# Fitting a helical minibinder to a phage endonuclease

The target is a phage endonuclease, an enzyme that cuts nucleic acid, and the sequence used here may cover just one domain of it.

Target sequence: MISLRLPWPPKELSPNFRGHWAPISRAKKSYRTAARLTAMKALRHAESFDRFGGVRITYEFCPPTSRAYDRDNLAARMKAATDGISDALGMNDRGFHFAPVAISSKEKGGLVRVTIESLKEGV

Starting binder, a 66-residue minibinder: QEEHEERAEIRERIVEALAQELMSLYLELDRAGKSKKKPDDEEVEKIEEIVEELFDKLIELVIEEQ

Co-folded model of the target and the binder:
Amino acid sequence: MISLRLPWPPKELSPNFRGHWAPISRAKKSYRTAARLTAMKALRHAESFDRFGGVRITYEFCPPTSRAYDRDNLAARMKAATDGISDALGMNDRGFHFAPVAISSKEKGGLVRVTIESLKEGV
Amino acid sequence: QEEHEERAEIRERIVEALAQELMSLYLELDRAGKSKKKPDDEEVEKIEEIVEELFDKLIELVIEEQ
């Protein structure tokens, strides 16, 4: 099992965001890179991480405000992070199994906790 | 603007180059740590802490672009 902490996904990654495509593209690339580097670091500390049977990914959102958040919207905001994790693990996202999105207590600036678990045969 | 996009592309190339170098250093440190049985390998541990700190700063740099 490996654990990551990512910043709150930028507003440009929201499916509801309406704006110029260039800032959206930059935000996607930046968040994807942040997720990739963070996952690579976590793999360094995991002595062995077997991922041939696929992985389960859990996103736990610690939102920046107390407003109500749409779970489907939050999941969609993480597409770039999922791509970055795919890059770091060197595996196609067909091997990704997503747990239900969790929403936790408010954090200043927001935070996303990511848990990646190996799906092993007989576990 | 085009200047921002060009600088972002250069930054991305530098970030990738540094990430590759730091991962290579991680692998070298893993080999050194695993092949050693000596109790006074403090120098390798100190170097490992520096590499980790550099990786953390690289991640912070990427995040602060937002």
């Amino acid at each position: 099992m490996i654990s990551l902490r990512l910043p709150w996904p930028p507003k440009e990654l929201s499916p509801n965001f309406r704006g110029h495509w260039a800032p959206i593209s930059r935000a996607k690339k930046s968040y994807r890179t942040a997720a990739r580097l963070t996952a690579m670091k976590a793999l360094r500390h995991a002595e062995s991480f077997d991922r041939f049977g696929g992985v389960r990914i859990t996103y736990e959102f610690c939102p920046p405000t107390s407003r109500a958040y749409d779970r489907d919207n939050l999941a969609a905001r993480m597409k770039a992070a999922t791509d970055g994790i795919s890059d770091a693990l060197g595996m196609n996202d067909r091997g990704f199994h997503f747990a239900p999105v969790a929403i936790s207590s408010k954090e200043k600036g927001g935070l996303v906790r990511v848990t990646i678990e190996s799906l092993k045969e007989g576990v | 603007q085009e200047e921002h996009e060009e600088r972002a592309e250069i930054r991305e190339r530098i970030v990738e180059a540094l990430a590759q170098e730091l991962m290579s250093l991680y692998l070298e440190l893993d080999r050194a740590g695993k092949s050693k049985k000596k109790p006074d390998d403090e120098e390798v541990e100190k170097i490992e802490e520096i590499v980790e700190e550099l990786f953390d700063k690289l991640i912070e740099l990427v995040i602060e672009e937002q």

The site is mostly helical, running along the target from about R26 to H45, with the loop residue P7 nearby. It mixes positively charged side chains (R26, K29, R36, K41, R44) with small polar ones (S30, T33) and nonpolar ones (A34, L37, M40). The binder presents two helices to this surface.

All structures and outcomes here are computed, by predicting each complex and evaluating its interface, and none is measured. Each trial makes substitutions in the template, meaning the best design so far, and is compared with it.

## Binder position 12 and the middle of helix 2

What follows from E12I/F55G, one substitution in each binder helix? Predicted binding is reduced, and the starting design remains the template. Binder E12 only grazes target K29, whereas binder F55 lies against target L37 and K41. The variant cannot be placed reliably on the target, so its contacts are unknown. Glycine removes the aromatic ring and tends to destabilize helices, a plausible cost, but this trial cannot separate it from the effect of isoleucine.

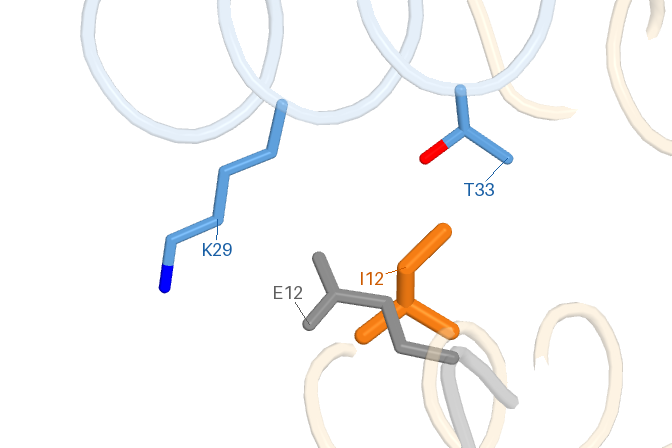
E12I, with the variant overlaid on the template's pose near target K29 and T33, showing the old side chain in gray, the new one in orange and target residues in blue. Here and below, any dashes link polar atoms that lie close in one sampled model; only those that persist from model to model count as bonds in the text.

How does E12Q fare by itself? It leaves predicted binding essentially unchanged and is not kept. Glutamine has the reach of glutamate without the charge, and its amide can donate hydrogen bonds. Binder Q12 bonds to the backbone of target R26 and rests against R26 and K29. Elsewhere, binder M23 gains contact with target L37, but binder E16 loses its salt bridge to target R36, so the gains and the loss may cancel.

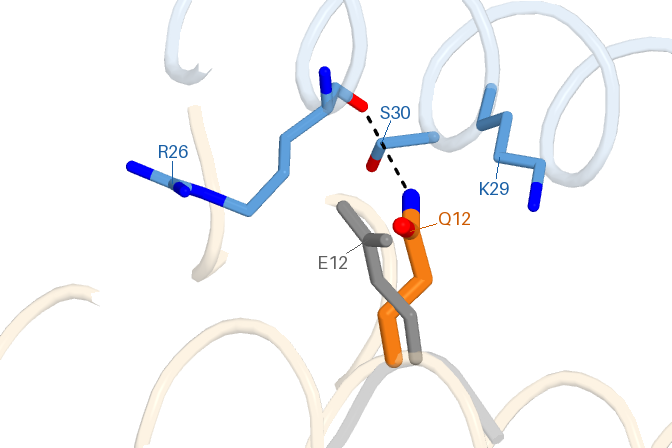
E12Q, with the old binder overlaid on the new pose, beside target R26, K29 and S30.

And E12N/L58Q, which puts an amide in each helix? The pair is expected to hurt and is dropped. Binder L58 covers target L37 in the template, while the variant has no dependable pose. Glutamine would bring a polar group against that leucine, and asparagine is shorter than glutamate and less suited to a helix. Either could be responsible.

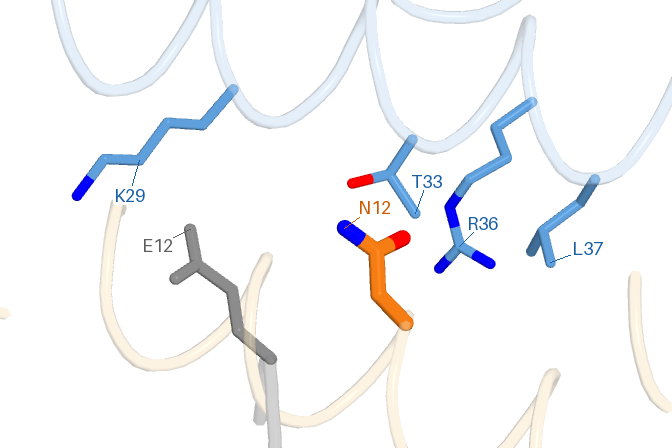
E12N, overlaid on the template's pose, with target K29, T33, R36 and L37.

## Around target L37 and R44, and along binder helix 1

What does E48L/F55M do in helix 2? Predicted binding is improved, and this variant becomes the template. Binder residue 48 exchanges a salt bridge with target R44 for nonpolar contact with the same arginine, whose long stem can pack against leucine. Binder M55 touches target L37 and K41, as phenylalanine did.

The contacts also shift further away. Binder M23 now reaches target L37, binder Y26 reaches target K41, and binder L27 reaches target M40. In exchange, binder E16, L58 and V62 let go of target R36, L37 and T33, respectively. Flexible methionine may let helix 1 settle more snugly, although the gain can only be credited to the pair.

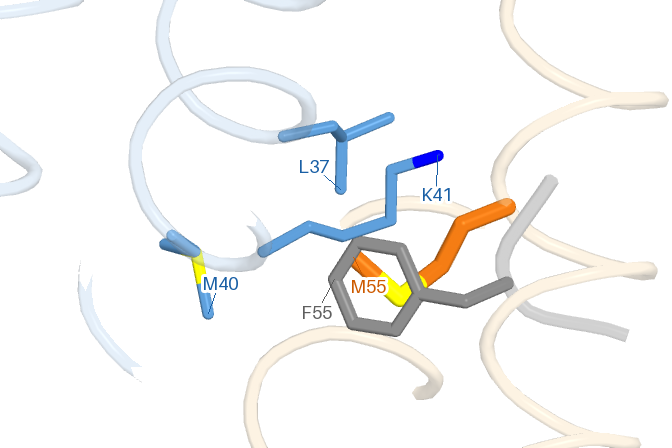
F55M beside target L37, M40 and K41.

Does Y26F, which removes a hydroxyl from helix 1, make a difference? Predicted binding stays about the same, and the template keeps tyrosine. Binder Y26 lies against target M40, K41 and R44 and hydrogen bonds to R44. Phenylalanine retains the packing with M40 and R44 but gives up the bond and the K41 contact, while binder L58 returns to target L37. The ring appears to matter more than its hydroxyl.

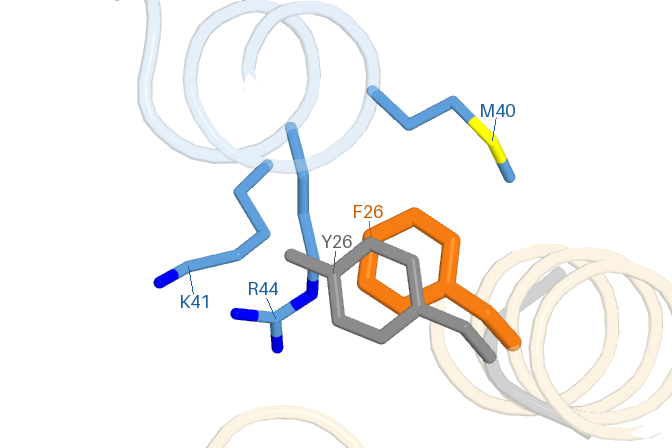
Y26F with target M40, K41 and R44.

What about A19H, midway along helix 1? Predicted binding is sharply reduced, so alanine stays. Binder A19 makes only glancing contact with target T33 and L37, and with histidine there the complex has no trustworthy pose. The likely explanation is lack of room for a bulky, polar ring. A residue with little contact can still matter because it is small.

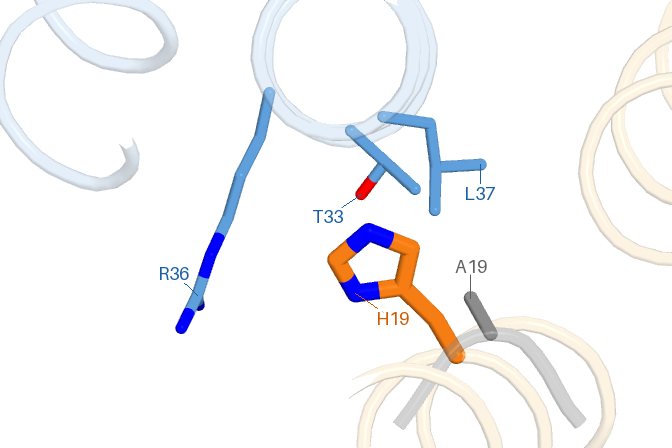
A19H, overlaid on the template's pose, near target T33, R36 and L37.

How does E12I behave when made alone? It is expected to hurt and is not carried forward. In this template binder E12 leans on target R26, and the isoleucine variant finds no convincing placement. A branched, nonpolar side chain probably suits this charged, polar end of the site poorly. This also suggests that glycine need not be the only problem in the first trial.

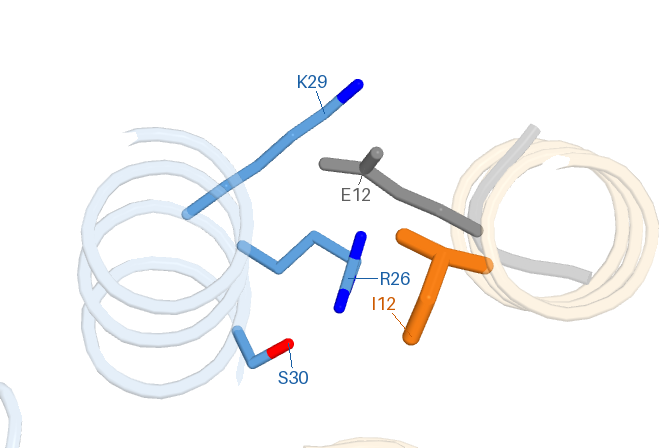
E12I beside target R26, K29 and S30.

## The patch at target P7 and A34, and the flanking contacts

What comes of E49R/K57E/I59V, all in helix 2? Together they improve predicted binding, and all three enter the template. Binder positions 49 and 57 have no lasting contact with the target before or after their charge reversals. Binder I59 touches target A34 and L37, and the smaller valine keeps these and adds target P7. Binder L58 gains target L37 and binder I63 gains target A34, while binder M55 loses target K41.

Trimming a methyl group may let this end of the helix sit closer to the nonpolar patch. The charge changes could also act on the binder's own stability, so valine cannot take sole credit.

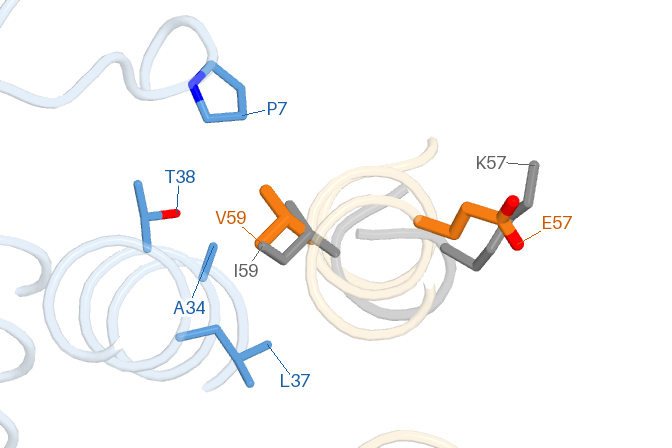
I59V and K57E, with target P7, A34, L37 and T38.

What happens when E12Q/Y26F are combined on this template? Predicted binding is improved, and both are adopted. Where binder E12 simply rests against target R26, Q12 also hydrogen bonds to the R26 backbone and to target S30. Binder F26 keeps target M40 and R44 and loses K41, while binder E16 gains contact with target K29.

The new hydrogen bonds are an appealing explanation, but each substitution made little difference alone on an earlier template. The gain may depend on the pairing or on the substitutions adopted since.

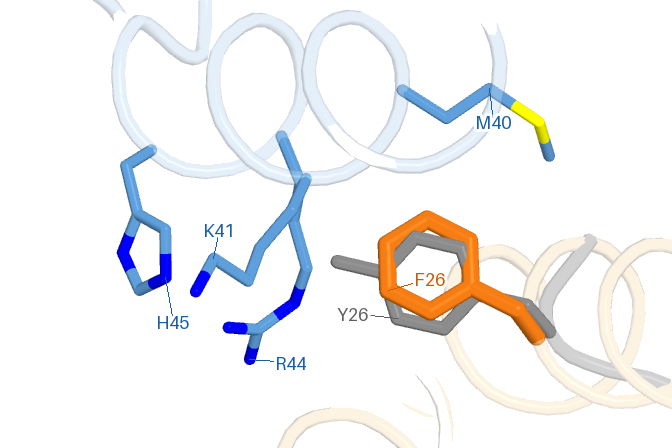
Y26F with target M40, K41, R44 and H45.

How does the design respond to M23F/Q66D, in helix 1 and at the binder's tip? The predicted loss of binding is large, and the template stands. Binder M23 nestles among target R36, L37 and M40, whereas binder Q66 just brushes target E12. No reliable pose emerges for the variant. A rigid ring may not fit where methionine can bend, and aspartate would bring negative charge near a target glutamate, but the two effects are not separated.

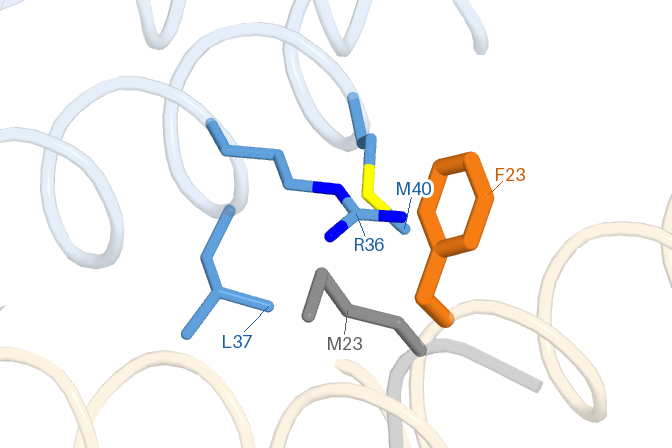
M23F among target R36, L37 and M40.

What is the effect of E52D/I63F in helix 2? This pair is expected to hurt badly and is discarded. Binder E52 lies against target K41, forms a salt bridge with target R44 and hydrogen bonds to target H45. Binder I63 fits against target P7, Y31 and A34. The variant's placement is uncertain, so one can only infer that aspartate falls short of those partners, that phenylalanine crowds the patch, or both.

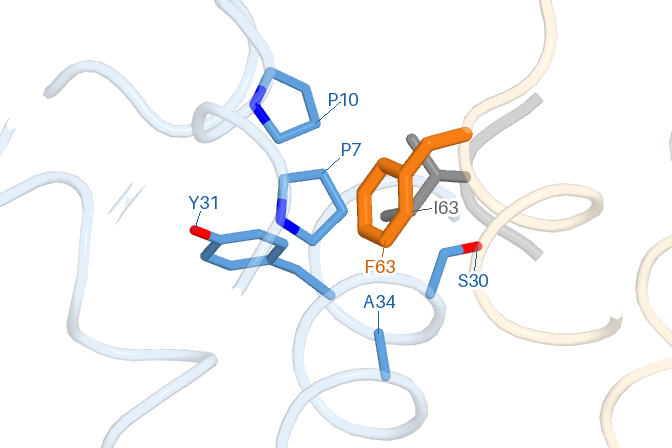
I63F beside target P7, P10, S30, Y31 and A34.

And E5D/E52W, at opposite ends of the interface? Predicted binding is greatly reduced, and neither substitution is kept. Binder E5 forms a salt bridge with target R26, which the shorter aspartate might struggle to reach. Tryptophan at binder position 52 would replace the charge that pairs with target R44 with a large ring. Again no dependable pose results. This trial and the previous one both point toward keeping E52, though neither tests it alone.

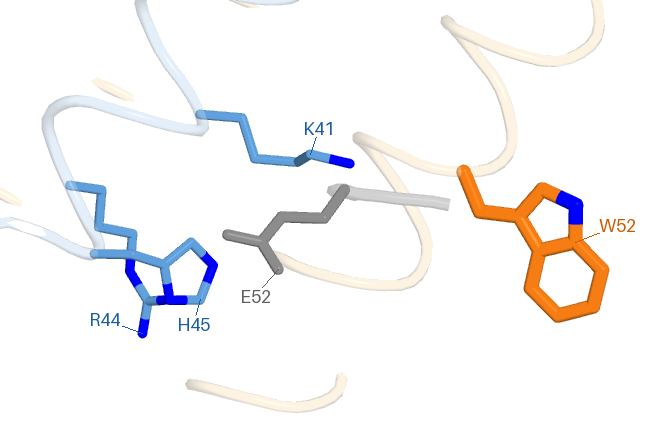
E52W, overlaid on the template's pose, with target K41, R44 and H45.

## Beside target R44, S30 and T33

What does D30Q do toward the end of helix 1? Predicted binding is roughly unchanged, and the template retains aspartate. Binder D30 both touches target R44 and forms a salt bridge with it, whereas glutamine only touches it. Binder L58 also slips off target L37. This salt bridge seems dispensable, perhaps because binder E52 also pairs with that arginine.

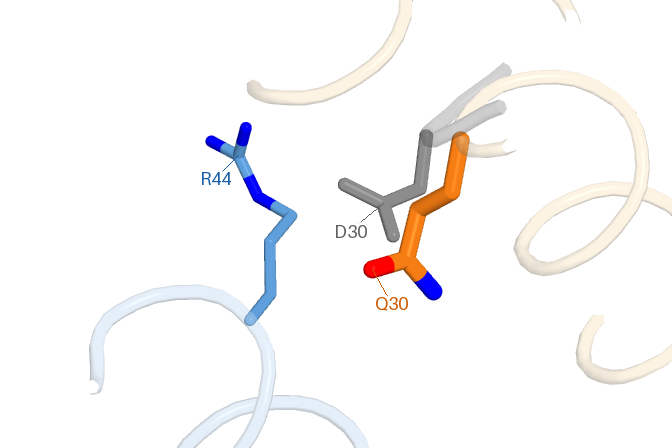
D30Q next to target R44.

How does E16Y, also in helix 1, turn out? It is expected to hurt, so glutamate remains. Binder E16 lies against target K29 and T33 and hydrogen bonds to T33. Tyrosine contacts target K29, S30 and T33, and bonds to the S30 side chain and the backbone of R26, K29 and S30. These richer contacts do not explain the result. Losing a negative charge beside a positive surface may contribute, and more contacts evidently need not mean better predicted binding.

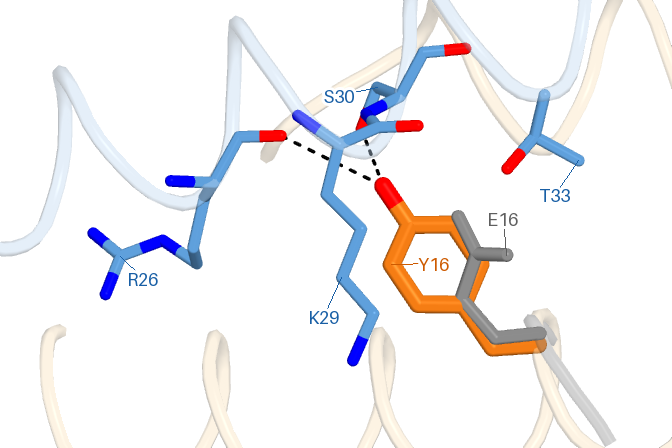
E16Y with target R26, K29, S30 and T33.

What about D30Y/V59I, which enlarges a side chain in each helix? Predicted binding is much reduced, and the pair is set aside. The template has binder D30 paired with target R44 and binder V59 against target P7, A34 and L37, while the variant cannot be positioned with confidence. Earlier templates accommodate isoleucine at 59, and glutamine at 30 shows that the charge can go. Suspicion therefore falls on the bulk of tyrosine, without proof.

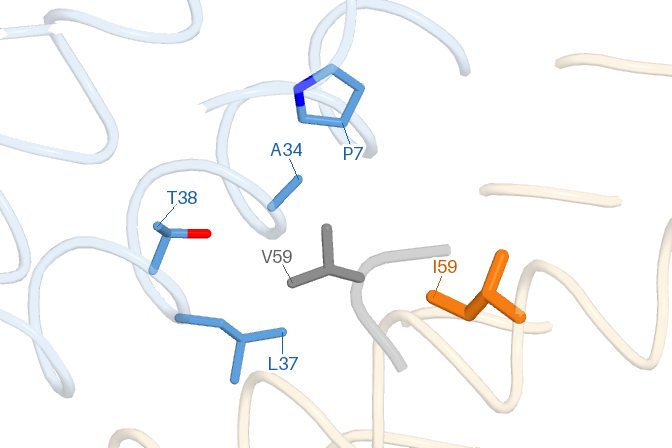
V59I, overlaid on the template's pose, near target P7, A34, L37 and T38.

What does V62L do near the end of helix 2? It improves predicted binding and joins the template. Binder V62 touches target S30 and T33 and has a backbone hydrogen bond with S30. Leucine preserves all of this and extends to target A34, although binder L58 loses contact with target L37. Leucine's longer reach and greater preference for helices probably both contribute.

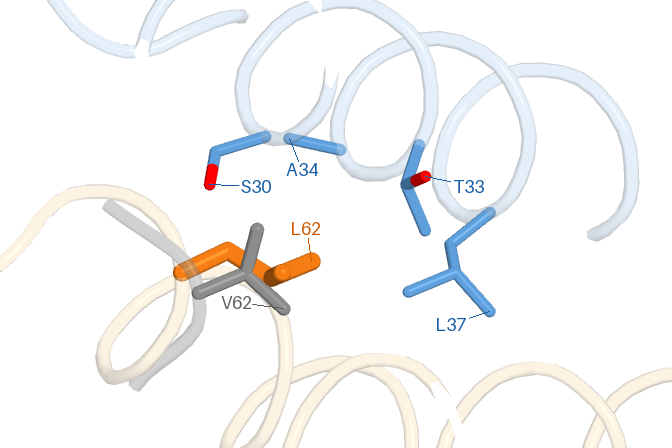
V62L beside target S30, T33, A34 and L37.

## The interface as a whole

The best design carries E12Q/Y26F/E48L/E49R/F55M/K57E/I59V/V62L. Its predicted binding is greatly improved over the start, and its interface is modelled with confidence.

Final sequence: QEEHEERAEIRQRIVEALAQELMSLFLELDRAGKSKKKPDDEEVEKILRIVEELMDELVELLIEEQ

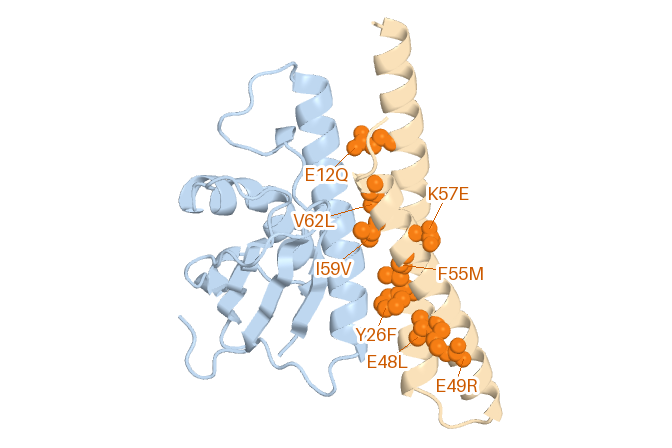
The whole final complex, with the target in pale blue, the binder in pale orange and side chains that differ from the start as orange spheres.

The predictions favor a nonpolar center of moderately sized side chains. Binder M23 and M55 cover target L37, binder F26 and L27 meet target M40, and binder V59, L62 and I63 surround target A34. Binder position 19 is best kept small.

At one end, target R26 is met by binder E5 and E9 and by the hydrogen-bonding Q12, with binder E16 alongside against target K29 and T33. At the other, target K41, R44 and H45 are met by acidic binder residues, notably E52 and D56, while binder F26 and L48 pack against R44. Binder position 30 tolerates either aspartate or glutamine.

The predictions argue against histidine at binder position 19, isoleucine at 12 and tyrosine at 16. Less firmly, since these changes come only in pairs, they discourage aromatic rings at 23, 30, 52 and 63, shortening the glutamates at 5 and 52, glycine at 55 and a polar residue at 58. Further negative charge at the binder's tail also looks unpromising, as binder E65 already sits close to target E12.